Redesigning a minibinder for a DUF924 protein

The target is a DUF924 family protein from Lampropedia aestuarii.

Target sequence: MPAQAQAMVDFWLAAGPEKWFSKDEQFDALLRESFWEAHFAAARREYDDWLQQPLSALALILLLDQYPRNSFRDTAHMFATDALALHYAHLALEAGLDQQVQAPLRLFFYLPLMHAENLPDQEHCVALCEKLQSNSLAFAIEHRDIIAQFGRFPHRNPQLLRTTTAQEQAYLDAGGFAG

Starting binder: QKEKLTEEEFRELFDKYMDDHPEYRSFFDDDQYEFLMKIFFYFYNANGGDFEEYMDEFFDYRFNGDDTYYFT

Backbone model:
């Protein structure tokens, strides 16, 4: 496995579940500094061959789906590599790579689908999370229901310079999902 | 509330642990070792708990595929 892929997996395992889904400025800064060059190398598609092994494929997806969400919060760039991450996730799932990692890491193959602004990927993510038998199913259903209702995630509109519709604004004002 | 370790205090614990586990140490060059020490320093201080238990849980998963820690 490539050294940079191993470093990413080791970092993620060392952080543990309590850090994976929280906002923590020190964690974000450490992740940002540690993998800055690797993120942009992944974005340039210099790591396509990481798809040949389960853990290096996971590292590639983490660099494109999770890294920007911690490193570029409240900017359009936090979503900029979602499409590439989703494409790699589809390839990894078609090859069964998610089944070759242990369960706490397996979810991270599915998160690009949970982040996708289309219903087929959202429904695929719900089905995968049902099999995982974890708390992720509730989050997958919530994301799927938003896409079923609006076709996109309304909370992203400000960062993406998308005009919020009246129905989307009513949803957000009523305490809807804000990211 | 447990007080946080300094980087030097953590490094002493980490170096001792890795000296006691040469099978783990051999997988990392000096740059990789230094990176691993710094990320464990950060996360150990952030999460707390028993040092040896934290290290054993990581390396059991990393090298033996034992994910018991991560399911609970």
């Amino acid at each position: 496995m490539p050294a940079q892929a191993q470093a990413m997996v080791d970092f993620w395992l060392a952080a543990g579940p309590e850090k994976w889904f929280s906002k923590d400025e020190q964690f974000d800064a450490l992740l940002r500094e540690s993998f800055w060059e690797a993120h942009f190398a992944a974005a340039r598609r210099e790591y396509d061959d990481w798809l040949q092994q389960p853990l290096s494929a996971l590292a590639l997806i983490l660099l494109l789906d999770q890294y920007p969400r911690n490193s570029f919060r409240d900017t359009a760039h936090m979503f900029a590599t979602d499409a590439l991450a989703l494409h790699y996730a589809h390839l990894a799932l078609e090859a069964g790579l998610d089944q070759q990692v242990q369960a706490p890491l397996r979810l991270f193959f599915y998160l690009p689908l949970m982040h996708a602004e289309n219903l087929p990927d959202q429904e695929h993510c719900v089905a995968l999370c049902e099999k995982l038998q974890s708390n992720s199913l509730a989050f997958a259903i919530e994301h799927r229901d938003i896409i079923a209702q609006f076709g996109r995630f309304p909370h992203r509109n400000p960062q993406l310079l998308r005009t919020t519709t009246a129905q989307e604004q009513a949803y957000l004002d009523a305490g809807g999902f804000a990211g | 509330q447990k007080e946080k370790l300094t980087e030097e205090e953590f490094r002493e614990l980490f170096d001792k642990y890795m000296d006691d586990h040469p099978e783990y140490r051999s997988f990392f060059d000096d740059d990789q070792y230094e990176f691993l020490m710094k990320i464990f320093f950060y996360f150990y201080n952030a999460n707390g708990g028993d040092f040896e238990e934290y290290m054993d849980e990581f390396f059991d998963y990393r090298f033996n595929g034992d994910d018991t820690y991560y399911f609970t």

Every structure and binding effect described here is a computational prediction, with nothing measured.

1. The F71L mutant is predicted to bind tighter than the starting design, and becomes the incumbent, the best design so far. In a binder loop, F71 rests against target A103 and P104, while leucine finds no lasting partner. Binder Y70 also lets go of target L13 and P17. These lost contacts do not explain the gain.

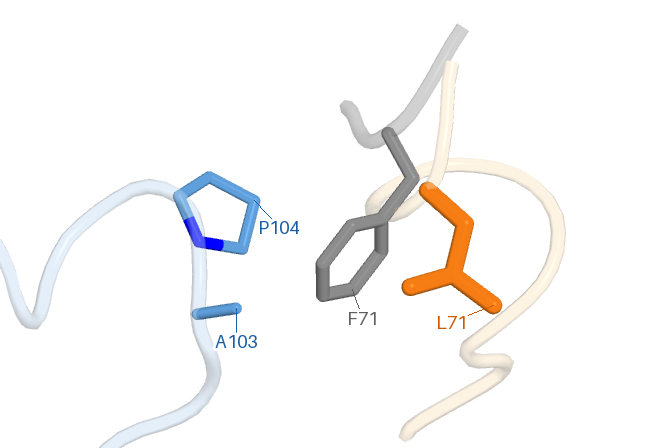
F71L near target A103 and P104, with the old side chain in gray, the new one in orange and target residues in blue. Here and below, any dashes link polar atoms that lie close in one sampled model; some don't hold up in repeat predictions, and the text doesn't count them.

2. Modeling suggests that F35L, D67E and Y70I together greatly loosen binding relative to the incumbent. Binder F35, in helix 3, had nestled against target A7, F11 and F35, while loop residues D67 and Y70 reached target Q102 and P104, respectively. The mutant cannot be placed reliably on the target, and no single substitution can be blamed.

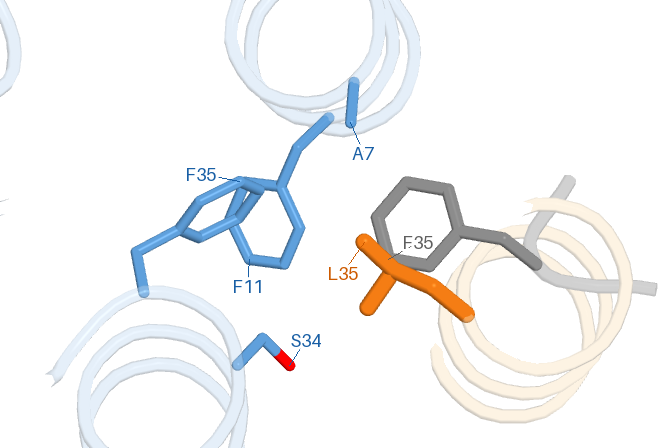
F35L with target A7, F11, S34 and F35.

3. Carrying F28Y, the binder improves in predicted binding and takes over as incumbent. The loop phenylalanine only grazes target Q6 and D10. Tyrosine settles against both and hydrogen-bonds to D10. Its hydroxyl probably accounts for the gain, giving the carboxylate a polar partner while preserving the ring.

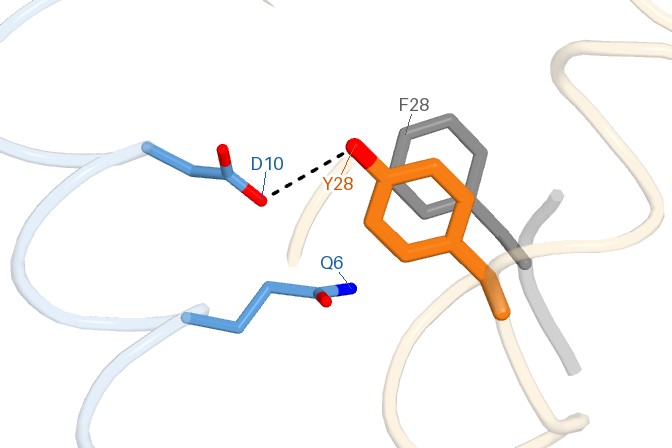
F28Y beside target Q6 and D10.

4. With F58N and T72Q, the binder is expected to hold the target far less firmly than the incumbent does. F58, in binder helix 4, covers target D10, L13 and A14, whereas the smaller, polar asparagine just brushes the last two. Binder position 72 makes no lasting contact either way. Losing the ring is the likelier cause, though this pair does not isolate it.

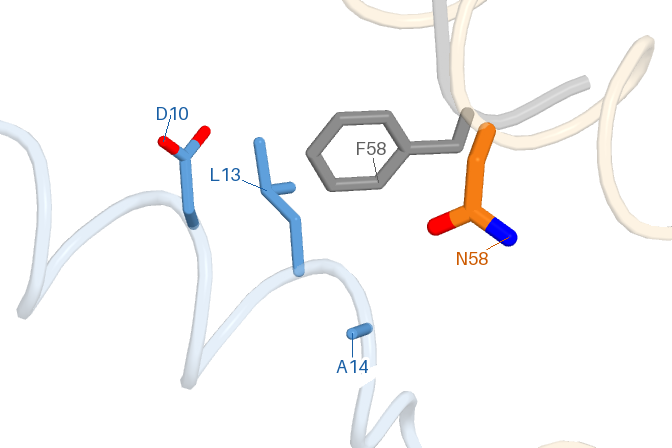
F58N with target D10, L13 and A14.

5. The Q32L and A46E mutant is predicted to bind tighter, so both substitutions are carried forward. In binder helix 3, Q32 skims target A3 and Q6, while leucine lies against A3 and A7, a natural match for their methyl groups. In a binder loop, E46 turns a faint contact with target K19 into a salt bridge, although it also approaches the like-charged target D24. Either substitution could supply the benefit.

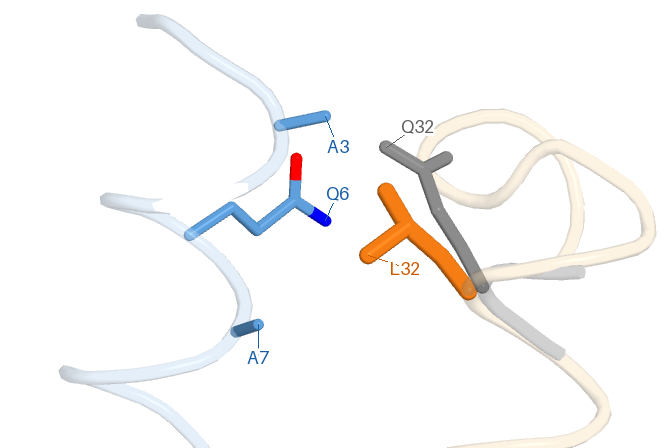
Q32L with target A3, Q6 and A7.

6. The modeled complex suggests that R62L loosens binding compared with the incumbent. From binder helix 4, arginine forms a salt bridge with target D10 and leans on target L13. Leucine keeps only the L13 contact, so the missing charge pair plausibly explains the decline in this setting.

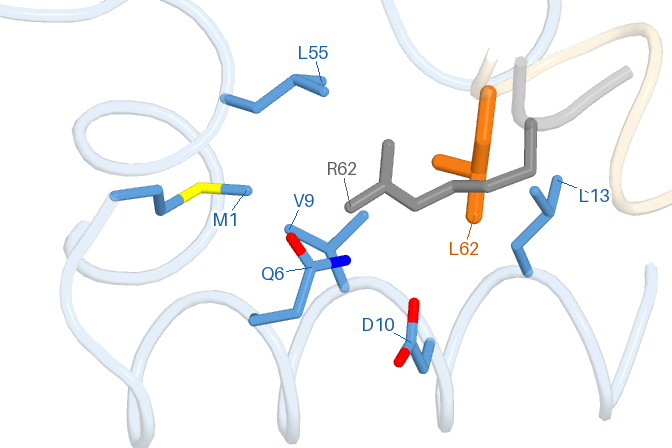
R62L amid target M1, Q6, V9, D10, L13 and L55.

7. Carrying F35L and D67E, the binder falls far below the incumbent in predicted binding. Binder F35 spans target A7, F11, S34 and F35, but leucine reaches only the last. E67 loses the light touch that D67 had on target Q102, A103 and P104. The pair is thus damaging even without Y70I, and the shrunken hydrophobic contact is the stronger suspect.

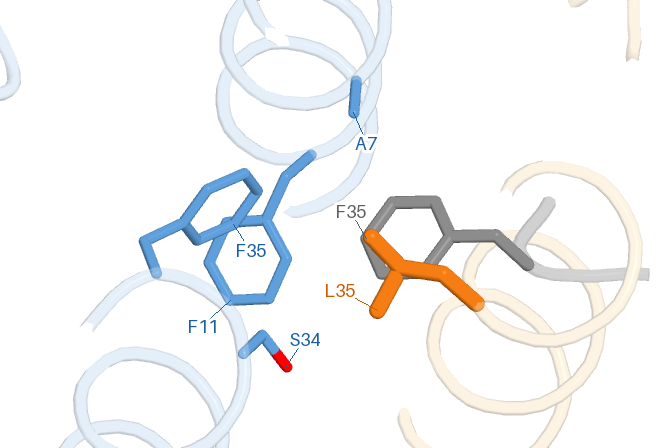
F35L against target A7, F11, S34 and F35.

8. With F58H, the modeled binder grips the target much less firmly than the incumbent. Histidine trades the phenylalanine's snug fit over target D10, L13 and A14 for hydrogen bonding to the backbone of L13 and A14. Together with the asparagine mutant, this suggests that the site needs nonpolar coverage, which polar contacts replace poorly.

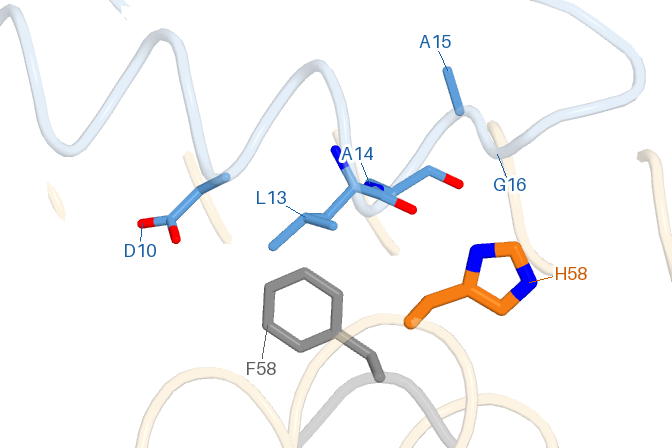
F58H near target D10, L13, A14, A15 and G16.

9. The Y61H mutant is predicted to bind about as well as the incumbent, which stays. Y61, in binder helix 4, touches target L13, Q102, P104 and L105. Histidine gives up the last two but keeps the others, along with a hydrogen bond from its backbone to Q102. The extra reach of tyrosine appears dispensable.

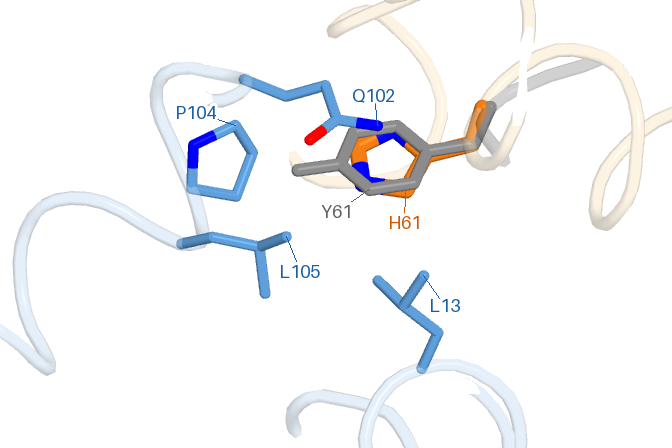
Y61H with target L13, Q102, P104 and L105.

10. Modeling suggests that Y54K, R62L and D66K together tighten binding, and this mutant becomes the incumbent. In binder helix 4, K54 drops the tyrosine's slight contact with target A14, and L62 again gives up the salt bridge to target D10 while staying on L13. Loop residue 66 only grazes target Q102, before and after. Elsewhere, binder I39 gains contact with target D10 and binder Y44 with target A14, while binder E46 loses its bridge to target K19. Since R62L alone was unfavorable, one or both lysines presumably compensate, perhaps by reducing the binder's considerable negative charge.

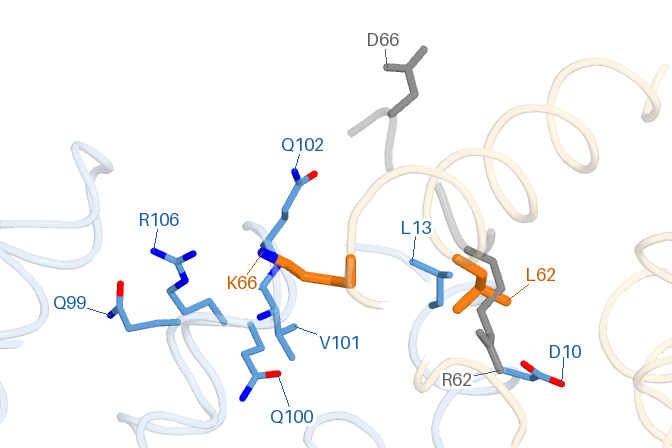
R62L and D66K with target D10, L13, Q99, Q100, V101, Q102 and R106.

11. Carrying F35I, the binder is severely impaired in predicted binding relative to the incumbent. The ring that lay across target A7, F11, S34 and F35 is gone, and the mutant has no dependable docked arrangement. This substitution stands alone, so hydrophobicity by itself seems insufficient here. As the leucine mutants hinted, the patch probably needs a broad, flat ring.

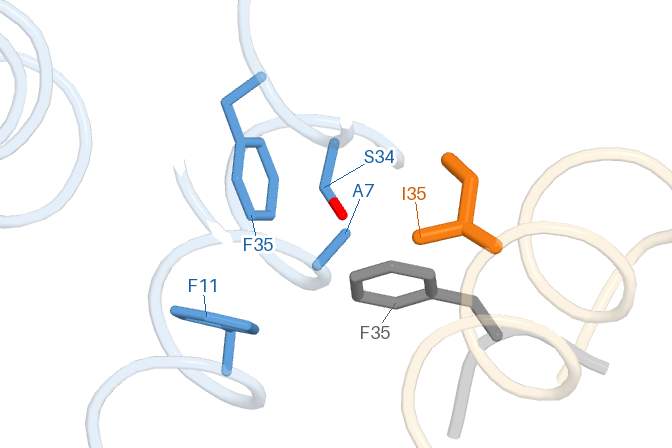
F35I with target A7, F11, S34 and F35.

12. With N64L and Y70W, the binder is expected to hold on far less firmly than the incumbent. Position 64, in binder helix 4, stays off the target. Y70 has no persistent contact in the incumbent, whereas tryptophan reaches target L13, P17, W20 and P104. Binder Y44 leaves target A14 and binder E46 regains target K19, but the contacts give no clear reason for so large a drop.

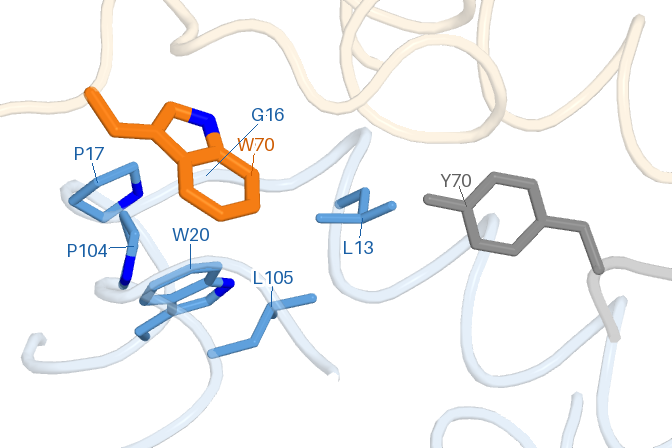
Y70W with target L13, G16, P17, W20, P104 and L105, the old binder overlaid on the new pose.

13. The D19S, L36T and Y70W mutant is predicted to bind more weakly than the incumbent. Position 19, in binder helix 1, is away from the interface, and W70 now touches target L13. In binder helix 3, T36 keeps the leucine's contact with target D10 and adds a hydrogen bond. However, binder F35, I39 and Y44 lose contact with target F11, D10 and A14, respectively. That erosion may outweigh the new bond, though its source is uncertain.

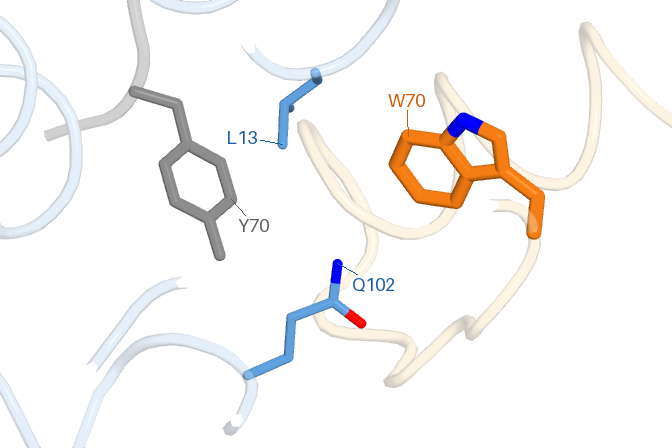
Y70W near target L13 and Q102, the old binder overlaid on the new pose.

14. The modeled complex suggests that I39V, K66I and Y69F sharply loosen binding versus the incumbent. In binder helix 3, I39 touches target D10 and F11, while the shorter valine reaches only F11. I66 swaps the lysine's faint contact with target Q102 for nonpolar contacts with L55 and V101, and binder loop position 69 remains unengaged. Thinner packing at 39 or the lost charge at 66 could each contribute.

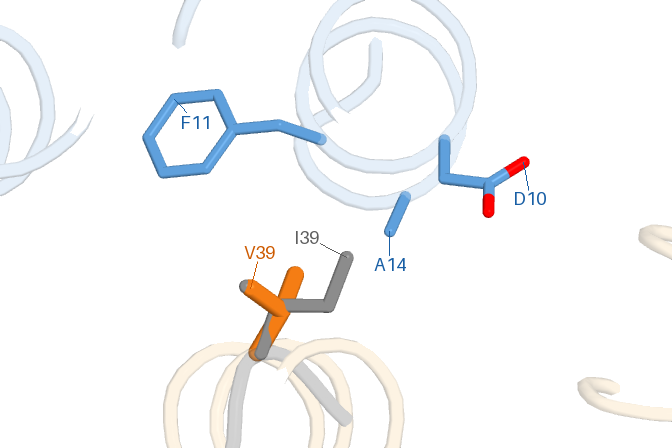
I39V with target D10, F11 and A14.

15. Carrying F40A, the binder is far worse than the incumbent in predicted binding. F40, in binder helix 3, sits against target A14, and trimming it to a methyl group leaves no trustworthy model of the complex. The effect is large for such a modest contact, so the ring may also support the binder's own fold.

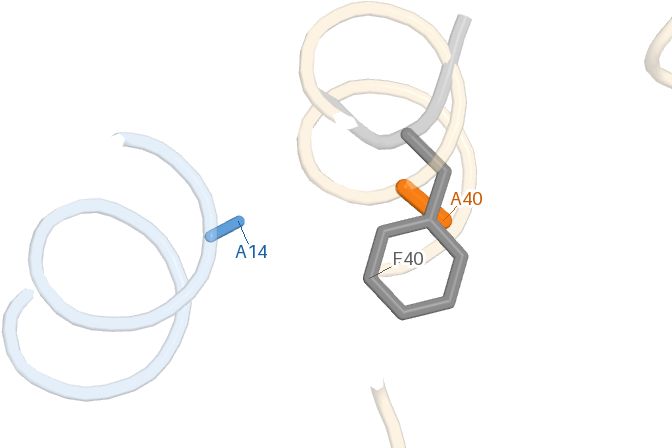
F40A near target A14, the mutant overlaid on the earlier design's pose.

16. With L13V and Y70W, the modeled binder holds the target about as firmly as the incumbent, which stays. Binder position 13, in helix 1, is outside the interface either way. W70 now touches target L55, where tyrosine had no partner. Tryptophan has found different contacts in each mutant without an improvement, suggesting that this loop position has no well-defined pocket.

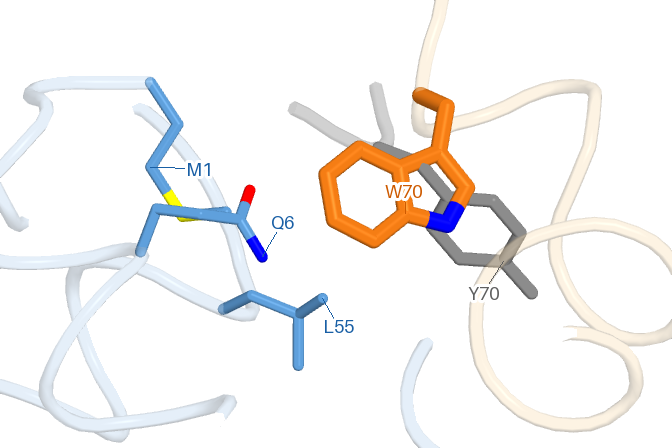
Y70W with target M1, Q6 and L55.

17. The E57G mutant is predicted to bind more weakly than the incumbent. Neither side of this substitution makes a lasting target contact, but it lies in binder helix 4, next to F58, and glycine tends to destabilize helices. The effect is probably indirect: binder Y44 loses target A14, even as binder E46 recovers its salt bridge to target K19.

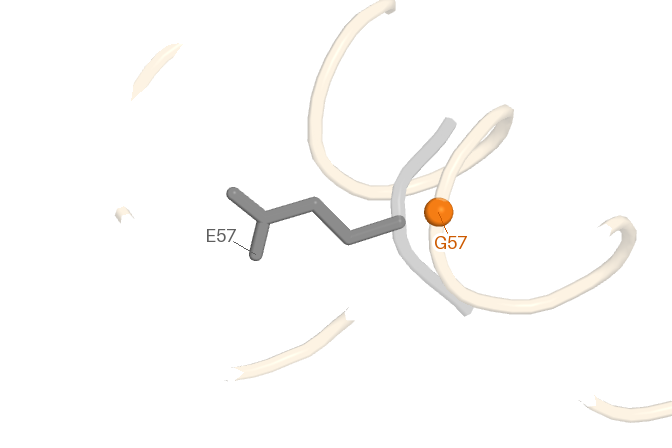
E57G, with no target residue close enough to be drawn.

The best design overall is mutant 10, which carries F28Y, Q32L, A46E, Y54K, R62L, D66K and F71L. It is predicted to bind far better than the starting design, and its interface is modeled with confidence.

Final binder: QKEKLTEEEFRELFDKYMDDHPEYRSFYDDDLYEFLMKIFFYFYNENGGDFEEKMDEFFDYLFNGKDTYYLT

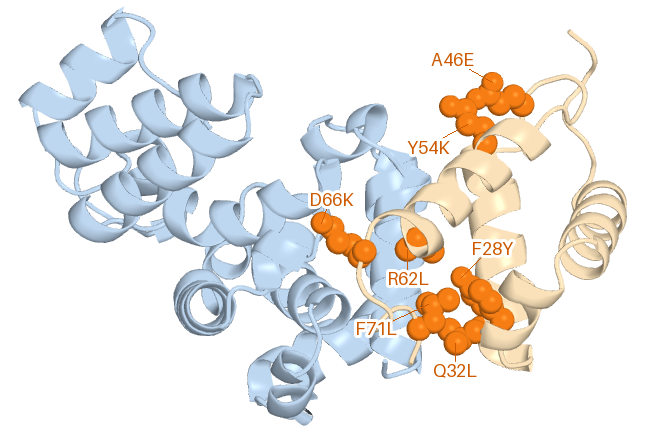
The final complex, with the target in pale blue, the binder in pale orange and side chains that differ from the start as orange spheres.

For this target, the predictions favor a largely hydrophobic face, built from binder helices 3 and 4, over the target helix running from A3 to A15. The clearest needs are phenylalanines at binder position 35, against target A7, F11, S34 and F35; at 40, against target A14; and at 58, over target D10, L13 and A14. Binder L36, I39, Y42, F43 and Y44 fill out that face, although none was tested alone.

Around it, the predictions favor tyrosine at binder position 28, hydrogen-bonding to target D10. Leucine at 32, beside target A3 and A7, arrived with E46 and shares its credit. Binder position 61 accepts tyrosine or histidine near target L13 and Q102, while leucine at 62 is favored only in the company of K54 and K66.

The models argue against smaller aliphatic side chains at binder positions 35 and 40, polar ones at 58, and glycine at 57. Extra contacts from a bulky residue at 70 bring no predicted benefit in the combinations tried, and new hydrogen bonds appear to be poor compensation for lost hydrophobic packing.